Designing a minibinder against glutathione gamma-glutamylcysteinyltransferase

The surface covered by this binder consisted of a few strands of glutathione gamma-glutamylcysteinyltransferase, their neighboring loops, and short helical stretches, one of them near the end of the chain. The target sequence may represent just one domain of the enzyme. All structures and binding outcomes here were predicted by computer, and none was measured.

Target: MTADDVKKGGMTLAQLSALLSSHNNVSAQATHASDLPLDAFRKLLRTNVASPSDRLLVNYNRPEVGQQGGGHISPVAAYSQLTDRALVMDVARYRYPASWVAVPDLWRAALAVDSASGLSRGVVVVRAAGGGGVVAQAPVHAVVGRR

Starting binder, 94 residues: EAFSPESLIKSDPKDAKTFEKILAGKLSPDSPEFKKFAESVKAKLLKKPGSEIFAFAAYLFDLAFLAKANGDEAKYAALKGLYSLIFPDIPFSN

Predicted starting complex, target first:
Amino acid sequence: MTADDVKKGGMTLAQLSALLSSHNNVSAQATHASDLPLDAFRKLLRTNVASPSDRLLVNYNRPEVGQQGGGHISPVAAYSQLTDRALVMDVARYRYPASWVAVPDLWRAALAVDSASGLSRGVVVVRAAGGGGVVAQAPVHAVVGRR
Amino acid sequence: EAFSPESLIKSDPKDAKTFEKILAGKLSPDSPEFKKFAESVKAKLLKKPGSEIFAFAAYLFDLAFLAKANGDEAKYAALKGLYSLIFPDIPFSN
């Protein structure tokens, strides 16, 4: 996979993980959805979104969650156990707002095979490796202070 | 250690009392008391890490849908209204 191939076809899960791991103060652990049973995905959601130092990114196929386009990467900001829904924060919010996505649908969207790699999409757990790194997310003030 | 949305509200006894009215479906989202409560909670949330802010959103979302599952439409409407006042940029339903 060349740099030009990445630019044309988007970013694979492995390329995302490598990109994130190239940053100081960040560690990234990628898991393909083909290796992540639905109940294990729920466990990641419960554990990761509760942690102030961890972020969960999902690499998924947009049509599987009712969106136009192809592969996309978004952070998950919250999980509702009662409704089994995950709050997906699209980093390009002017295209799609934040939305509560049914977890089986999000997981299925992450199972979609990425033609650039021949492997499923998946998740990346990102951790601050030291001194105050946080994964870039939508500004919190934009979601709370809007009124 | 673990964030408690209830503790954030209960940190102010006046807010705790207002929240009980909201949960009882006895306070309109259009009322000044309701709006003042929403602003008080927003002010506290702006001082919290993003993870706790989003945990609070999930807390309200869960309470609202529990009320709906129990057939308590007044409580559901009040909690949906509260959610919309605090989190105008996160749609309550898809």

The binder met this surface mainly through its fourth helix and its C-terminal loop. Each candidate was made from the best design so far, called the reference, and compared with it. Substitutions were always in the binder.

1. Asp62 to Ser, with Asn94 to Glu, sharply reduced predicted binding. Asp62, in helix 4, had hydrogen-bonded to target Ser80 and rested against Leu82, while the terminal Asn94 had bonded to the backbone of target Trp100. The candidate could not be placed reliably on the target. Disturbing both polar anchors may have been too costly, but their separate effects were unknown. The starting design remained the reference.

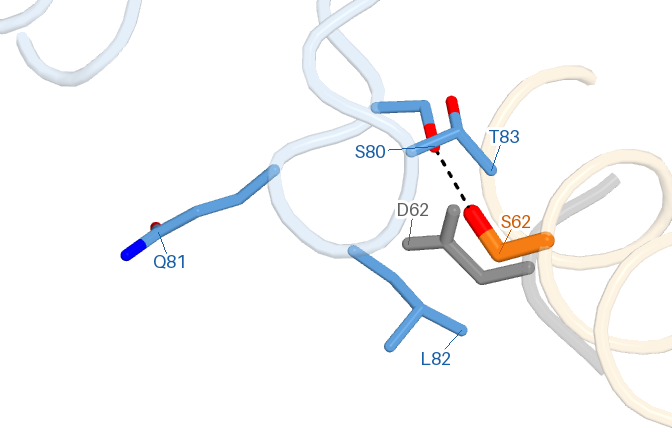
Binder Asp62 to Ser near target Ser80, Gln81, Leu82 and Thr83, with the old side chain gray, the new one orange and target residues blue. Throughout, dashed lines are the polar contacts of just the one model drawn; the text counts only contacts that most of the models share.

2. With Asp72 to Glu and Asp89 to Glu, predicted affinity rose. Loop position 72 made no lasting contact in either form. In the C-terminal loop, Asp89 had lain against target Arg146, whereas Glu89 lay against Ala142 and Val143. Its extra methylene may have suited that nonpolar patch, although neither substitution was tested alone. Both were carried into the new reference.

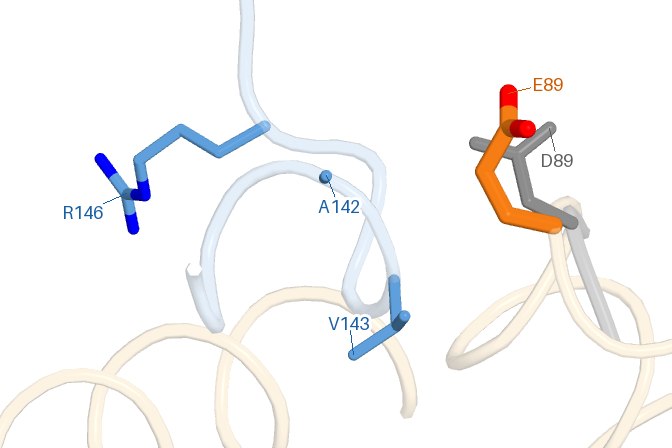
Binder Asp89 to Glu, with target Ala142, Val143 and Arg146.

3. Leu46 to Glu was predicted to diminish binding. The leucine, in helix 3, had packed against target Val144. Glutamate only grazed Val144, Gly145 and Arg147, and binder Pro91 lost its contact with target Pro97. A carboxylate may have been a poor neighbor for the valine, with no firm pairing to the arginine to compensate. The substitution was dropped.

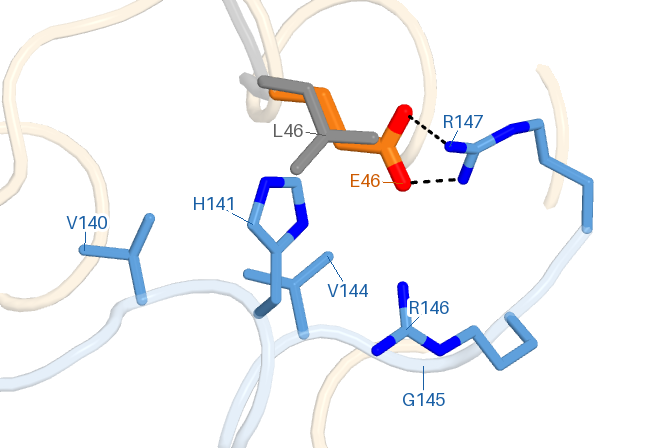
Binder Leu46 to Glu, with target Val144, Gly145, Arg146 and Arg147 among the residues drawn.

4. Predicted affinity fell with Lys42 to Ser and Asp62 to Asn. Lys42, in helix 3, had reached target Val144, which the short serine no longer did. Asn62 kept the hydrogen bond to target Ser80 and the contact with Leu82, but no longer packed against Ser80. Either the lost reach at 42 or the lost charge at 62 could have been responsible, and neither change was kept.

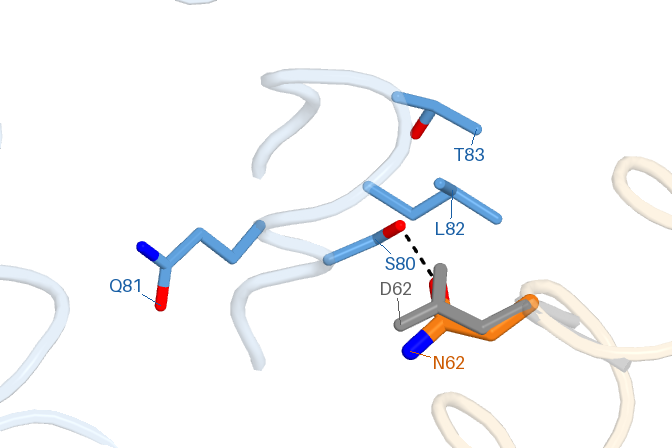
Binder Asp62 to Asn beside target Ser80, Gln81, Leu82 and Thr83.

5. Ile53 to Lys left predicted binding essentially unchanged. In the reference, this helix 4 isoleucine only brushed target Val140 and Val144. Lysine made no persistent contact, the binder shifted on the target, and binder Ser51 parted from target Pro52. These peripheral contacts apparently contributed little at this stage, and the reference stood.

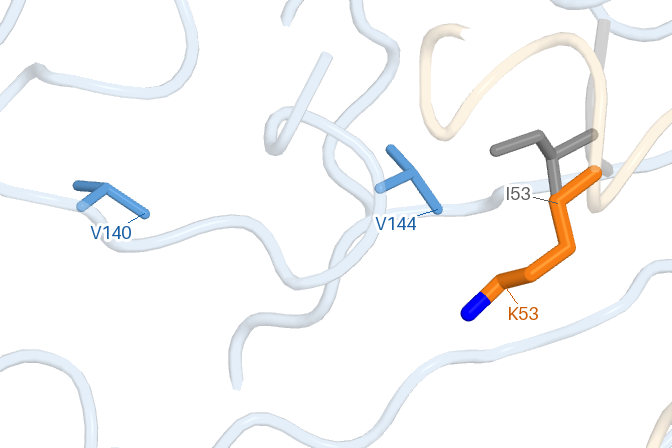
Binder Ile53 to Lys near target Val140 and Val144.

6. Lys42 to Ser, this time with Phe54 to Val, greatly reduced predicted binding. Phe54, in helix 4, had filled a hydrophobic patch formed by target Ala77, Leu87, Met89 and Val143. The smaller valine touched Ala77, Ala78 and Leu87 but missed Met89 and Val143, and Ser42 again missed Val144. Elsewhere, binder Ala58 met target Trp100 and binder Ile90 met target Ala98, while the contacts of binder Ser51 with Pro52 and binder Asp62 with Leu82 disappeared. An underfilled patch was a plausible cause, though Ser42 may have shared the blame. Both substitutions were discarded.

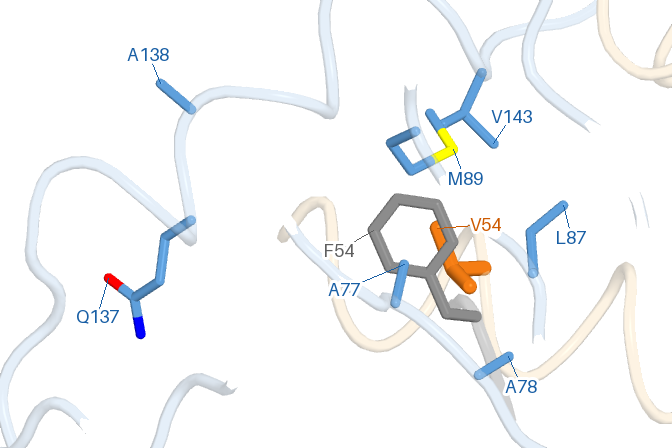
Binder Phe54 to Val, with target Ala77, Ala78, Leu87, Met89 and Val143 among the surrounding residues.

7. Predicted binding was about the same after Leu46 to Ile and Phe61 to Leu. Ile46 preserved the packing against target Val144. Phe61, in helix 4, had touched target Ser80, Thr83, Arg85 and Trp100, of which leucine retained only Trp100. Binder Ser51 also lost target Pro52. The result suggested that hydrophobic contact with the tryptophan could suffice without an aromatic ring at 61. The reference was retained.

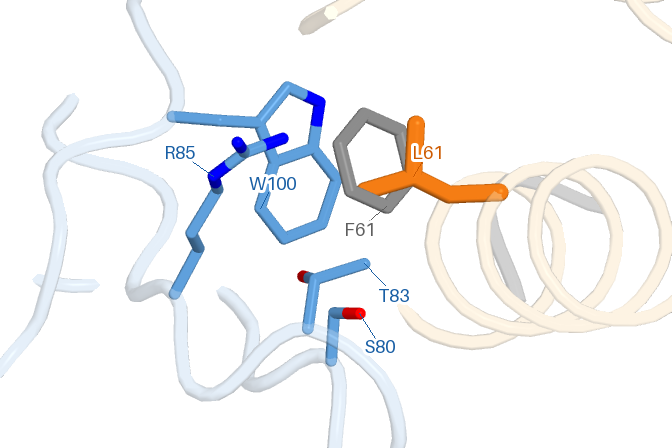
Binder Phe61 to Leu facing target Ser80, Thr83, Arg85 and Trp100.

8. Leu85 to Met made no appreciable difference to predicted affinity. Neither side chain at this helix 5 position held a contact with the target, so exchanging one nonpolar residue for another probably left the interface much as it was. Leucine stayed.

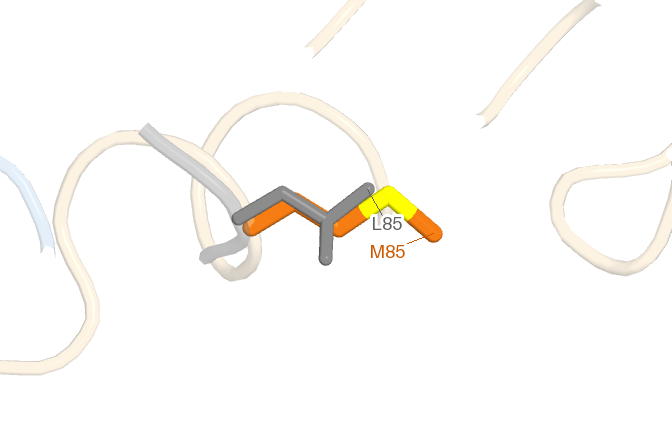
Binder Leu85 to Met, with no target residue close enough to be drawn.

9. Ile90 to Met caused predicted affinity to fall steeply. Ile90, in the C-terminal loop, had packed against target Leu87 and Val143. Methionine kept both and added Ala98, while binder Asp62 lost its packing against target Ser80. These contacts did not readily explain so large a loss. Possibly the compact, branched isoleucine seated the loop better than a long, flexible chain could. Methionine was not adopted.

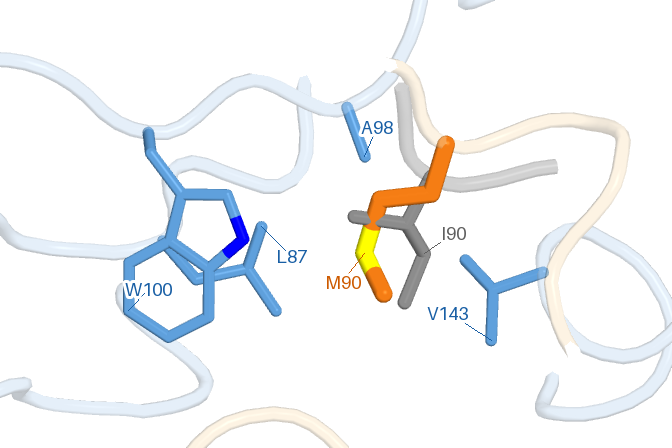
Binder Ile90 to Met among target Leu87, Ala98, Trp100 and Val143.

10. Together, Phe61 to Trp and Pro88 to Ala were predicted to diminish binding severely. Phe61 had sat against target Ser80, Thr83, Arg85 and Trp100, and Pro88 against target Gly145. No dependable binding arrangement emerged for the candidate. The larger indole may have crowded a site that accepted leucine, or removing proline may have loosened the C-terminal loop. The reference stayed in place.

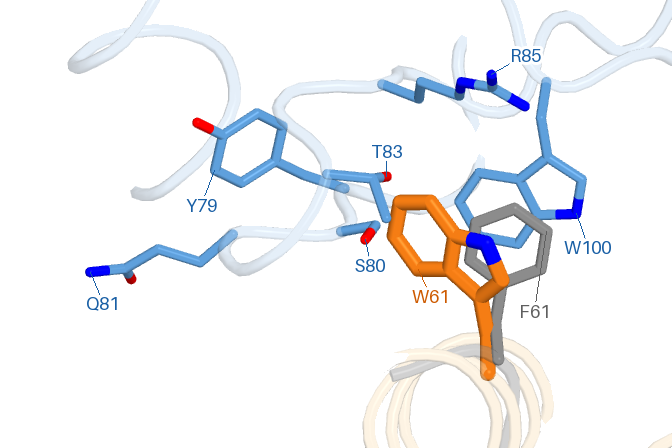
Binder Phe61 to Trp, overlaid on the earlier design's pose, near target Ser80, Thr83, Arg85 and Trp100.

11. Ser51 to His improved predicted binding. The binder's serine, in helix 4, had touched target Pro52. Histidine kept that contact and also reached the target's own Ser51. Its broader, polar ring probably covered more of this loop while remaining comfortable at a partly exposed edge. This lone substitution accounted for the gain and joined Glu72 and Glu89 in the reference.

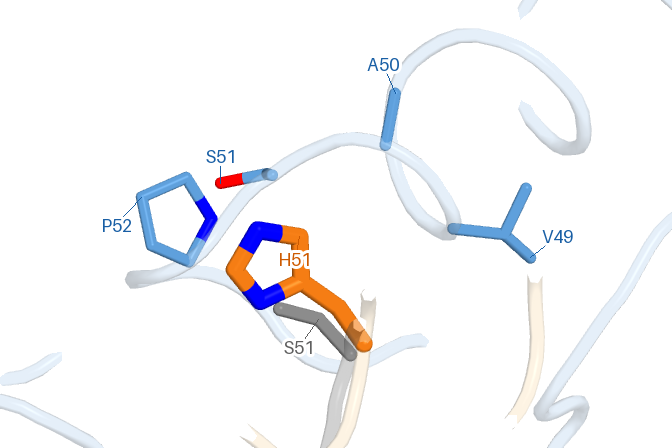
Binder Ser51 to His beside target Val49, Ala50, Ser51 and Pro52.

12. Gly50 to Val and Pro91 to Ser left predicted affinity about level. Gly50, in helix 4, had scarcely reached target Gln137 and Val140, whereas valine packed against both. Ser91 traded the proline's contact with target Pro97 for packing against Ser99 and a backbone-to-backbone hydrogen bond with Ala98, a bond that serine, unlike proline, can donate. Binder Pro88 also gained target Val144. The new contacts brought no net predicted benefit, and the pair was set aside.

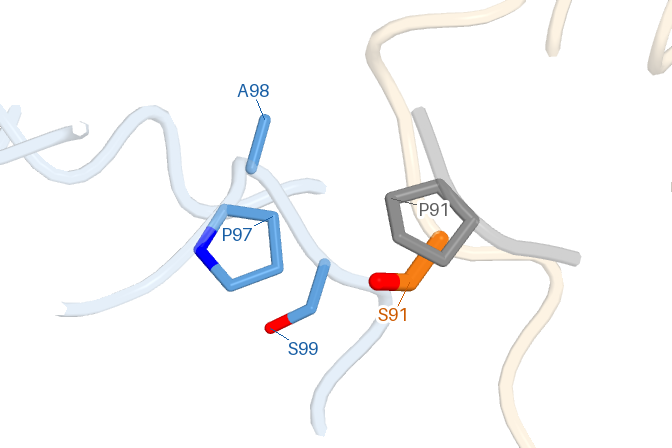
Binder Pro91 to Ser alongside target Pro97, Ala98 and Ser99.

13. Phe65 to Met with Glu89 to Ile was predicted to boost binding. Met65, in helix 4, touched target Thr83 as phenylalanine had, and Ile89 took over the contacts with target Ala142 and Val143. Binder Lys42 and Ile53 gained packing against target Val144, and binder Leu46 against His141. Replacing a charge with a hydrocarbon beside alanine and valine plausibly helped the binder settle there, but Met65 may also have contributed. Both entered the reference.

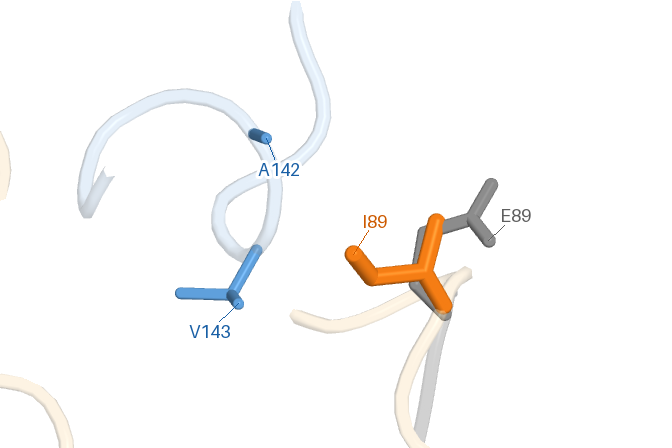
Binder Glu89 to Ile against target Ala142 and Val143.

14. Predicted binding was drastically reduced by Lys42 to Asn and Phe61 to Gln. Lys42 had lain along target Val144 and Gly145, and Phe61 had occupied its site beside target Trp100. The candidate had no trustworthy docked structure. Polar glutamine may have failed to supply the nonpolar surface that phenylalanine and leucine offered, and the shortened side chain at 42 could have added to the loss. Neither was carried forward.

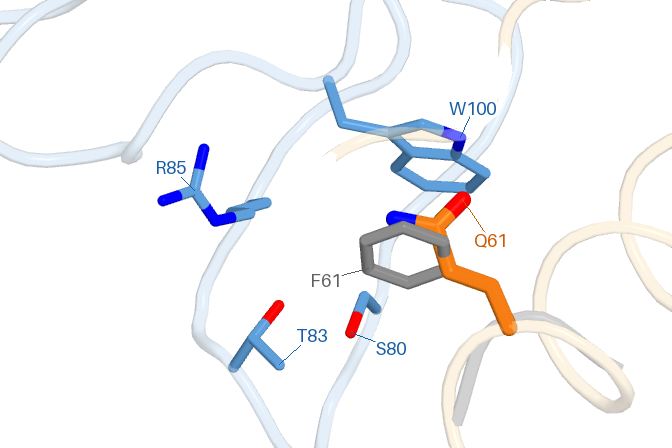
Binder Phe61 to Gln, superimposed on the earlier design's pose, with target Ser80, Thr83, Arg85 and Trp100.

15. With Leu46 to Lys and Leu85 to Val, predicted binding was effectively unchanged. Lysine gave up the leucine's contacts with target His141 and Val144, and Val85 lost a faint touch on Gly145. Binder Ile89 also lost target Ala142, and binder Ile90 lost Val143. Packing at 46 thus seemed dispensable here, so the earlier penalty for glutamate may have reflected its negative charge more than the missing leucine. The reference was kept.

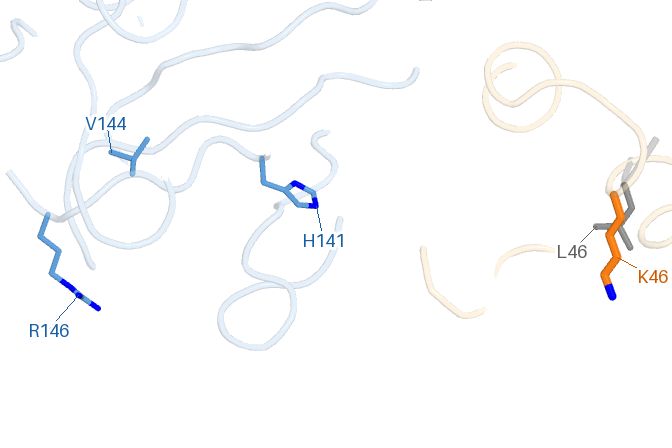
Binder Leu46 to Lys near target His141, Val144 and Arg146.

The best design overall was candidate 13, whose predicted binding was greatly improved over the start, with a confidently modelled interface. It carried Ser51 to His, Phe65 to Met, Asp72 to Glu and, by way of glutamate, Asp89 to Ile.

Final binder: EAFSPESLIKSDPKDAKTFEKILAGKLSPDSPEFKKFAESVKAKLLKKPGHEIFAFAAYLFDLAMLAKANGEEAKYAALKGLYSLIFPIIPFSN

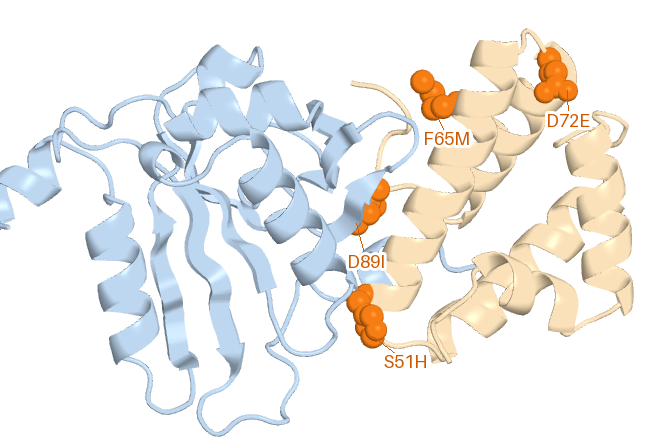
The whole final complex, with the target pale blue, the binder pale orange and the side chains that differ from the start as orange spheres.

The predictions favored a hydrophobic center built from binder Phe54 and Ile90, both against target Leu87 and Val143, and a medium-sized nonpolar residue, phenylalanine or leucine, at binder position 61 against target Trp100. Around it, the best design kept hydrogen bonds from binder Asp62 to target Ser80 and the backbone of Gln81 and Leu82, and from binder Tyr83 and Asn94 to target Trp100. At the edges, the predictions favored histidine at 51 against target Ser51 and Pro52 and, as a pair, methionine at 65 against target Thr83 with isoleucine at 89 against target Ala142 and Val143. Binder positions 50, 53, 85 and 91 tolerated the changes tried.

The clearest things to avoid, each tested alone, were methionine at binder position 90 and glutamate at 46. Shortening Lys42, shrinking Phe54, replacing Asp62, Pro88 or Asn94, and placing tryptophan or glutamine at 61 were also disfavored in the predictions, although only ever as part of a pair of substitutions.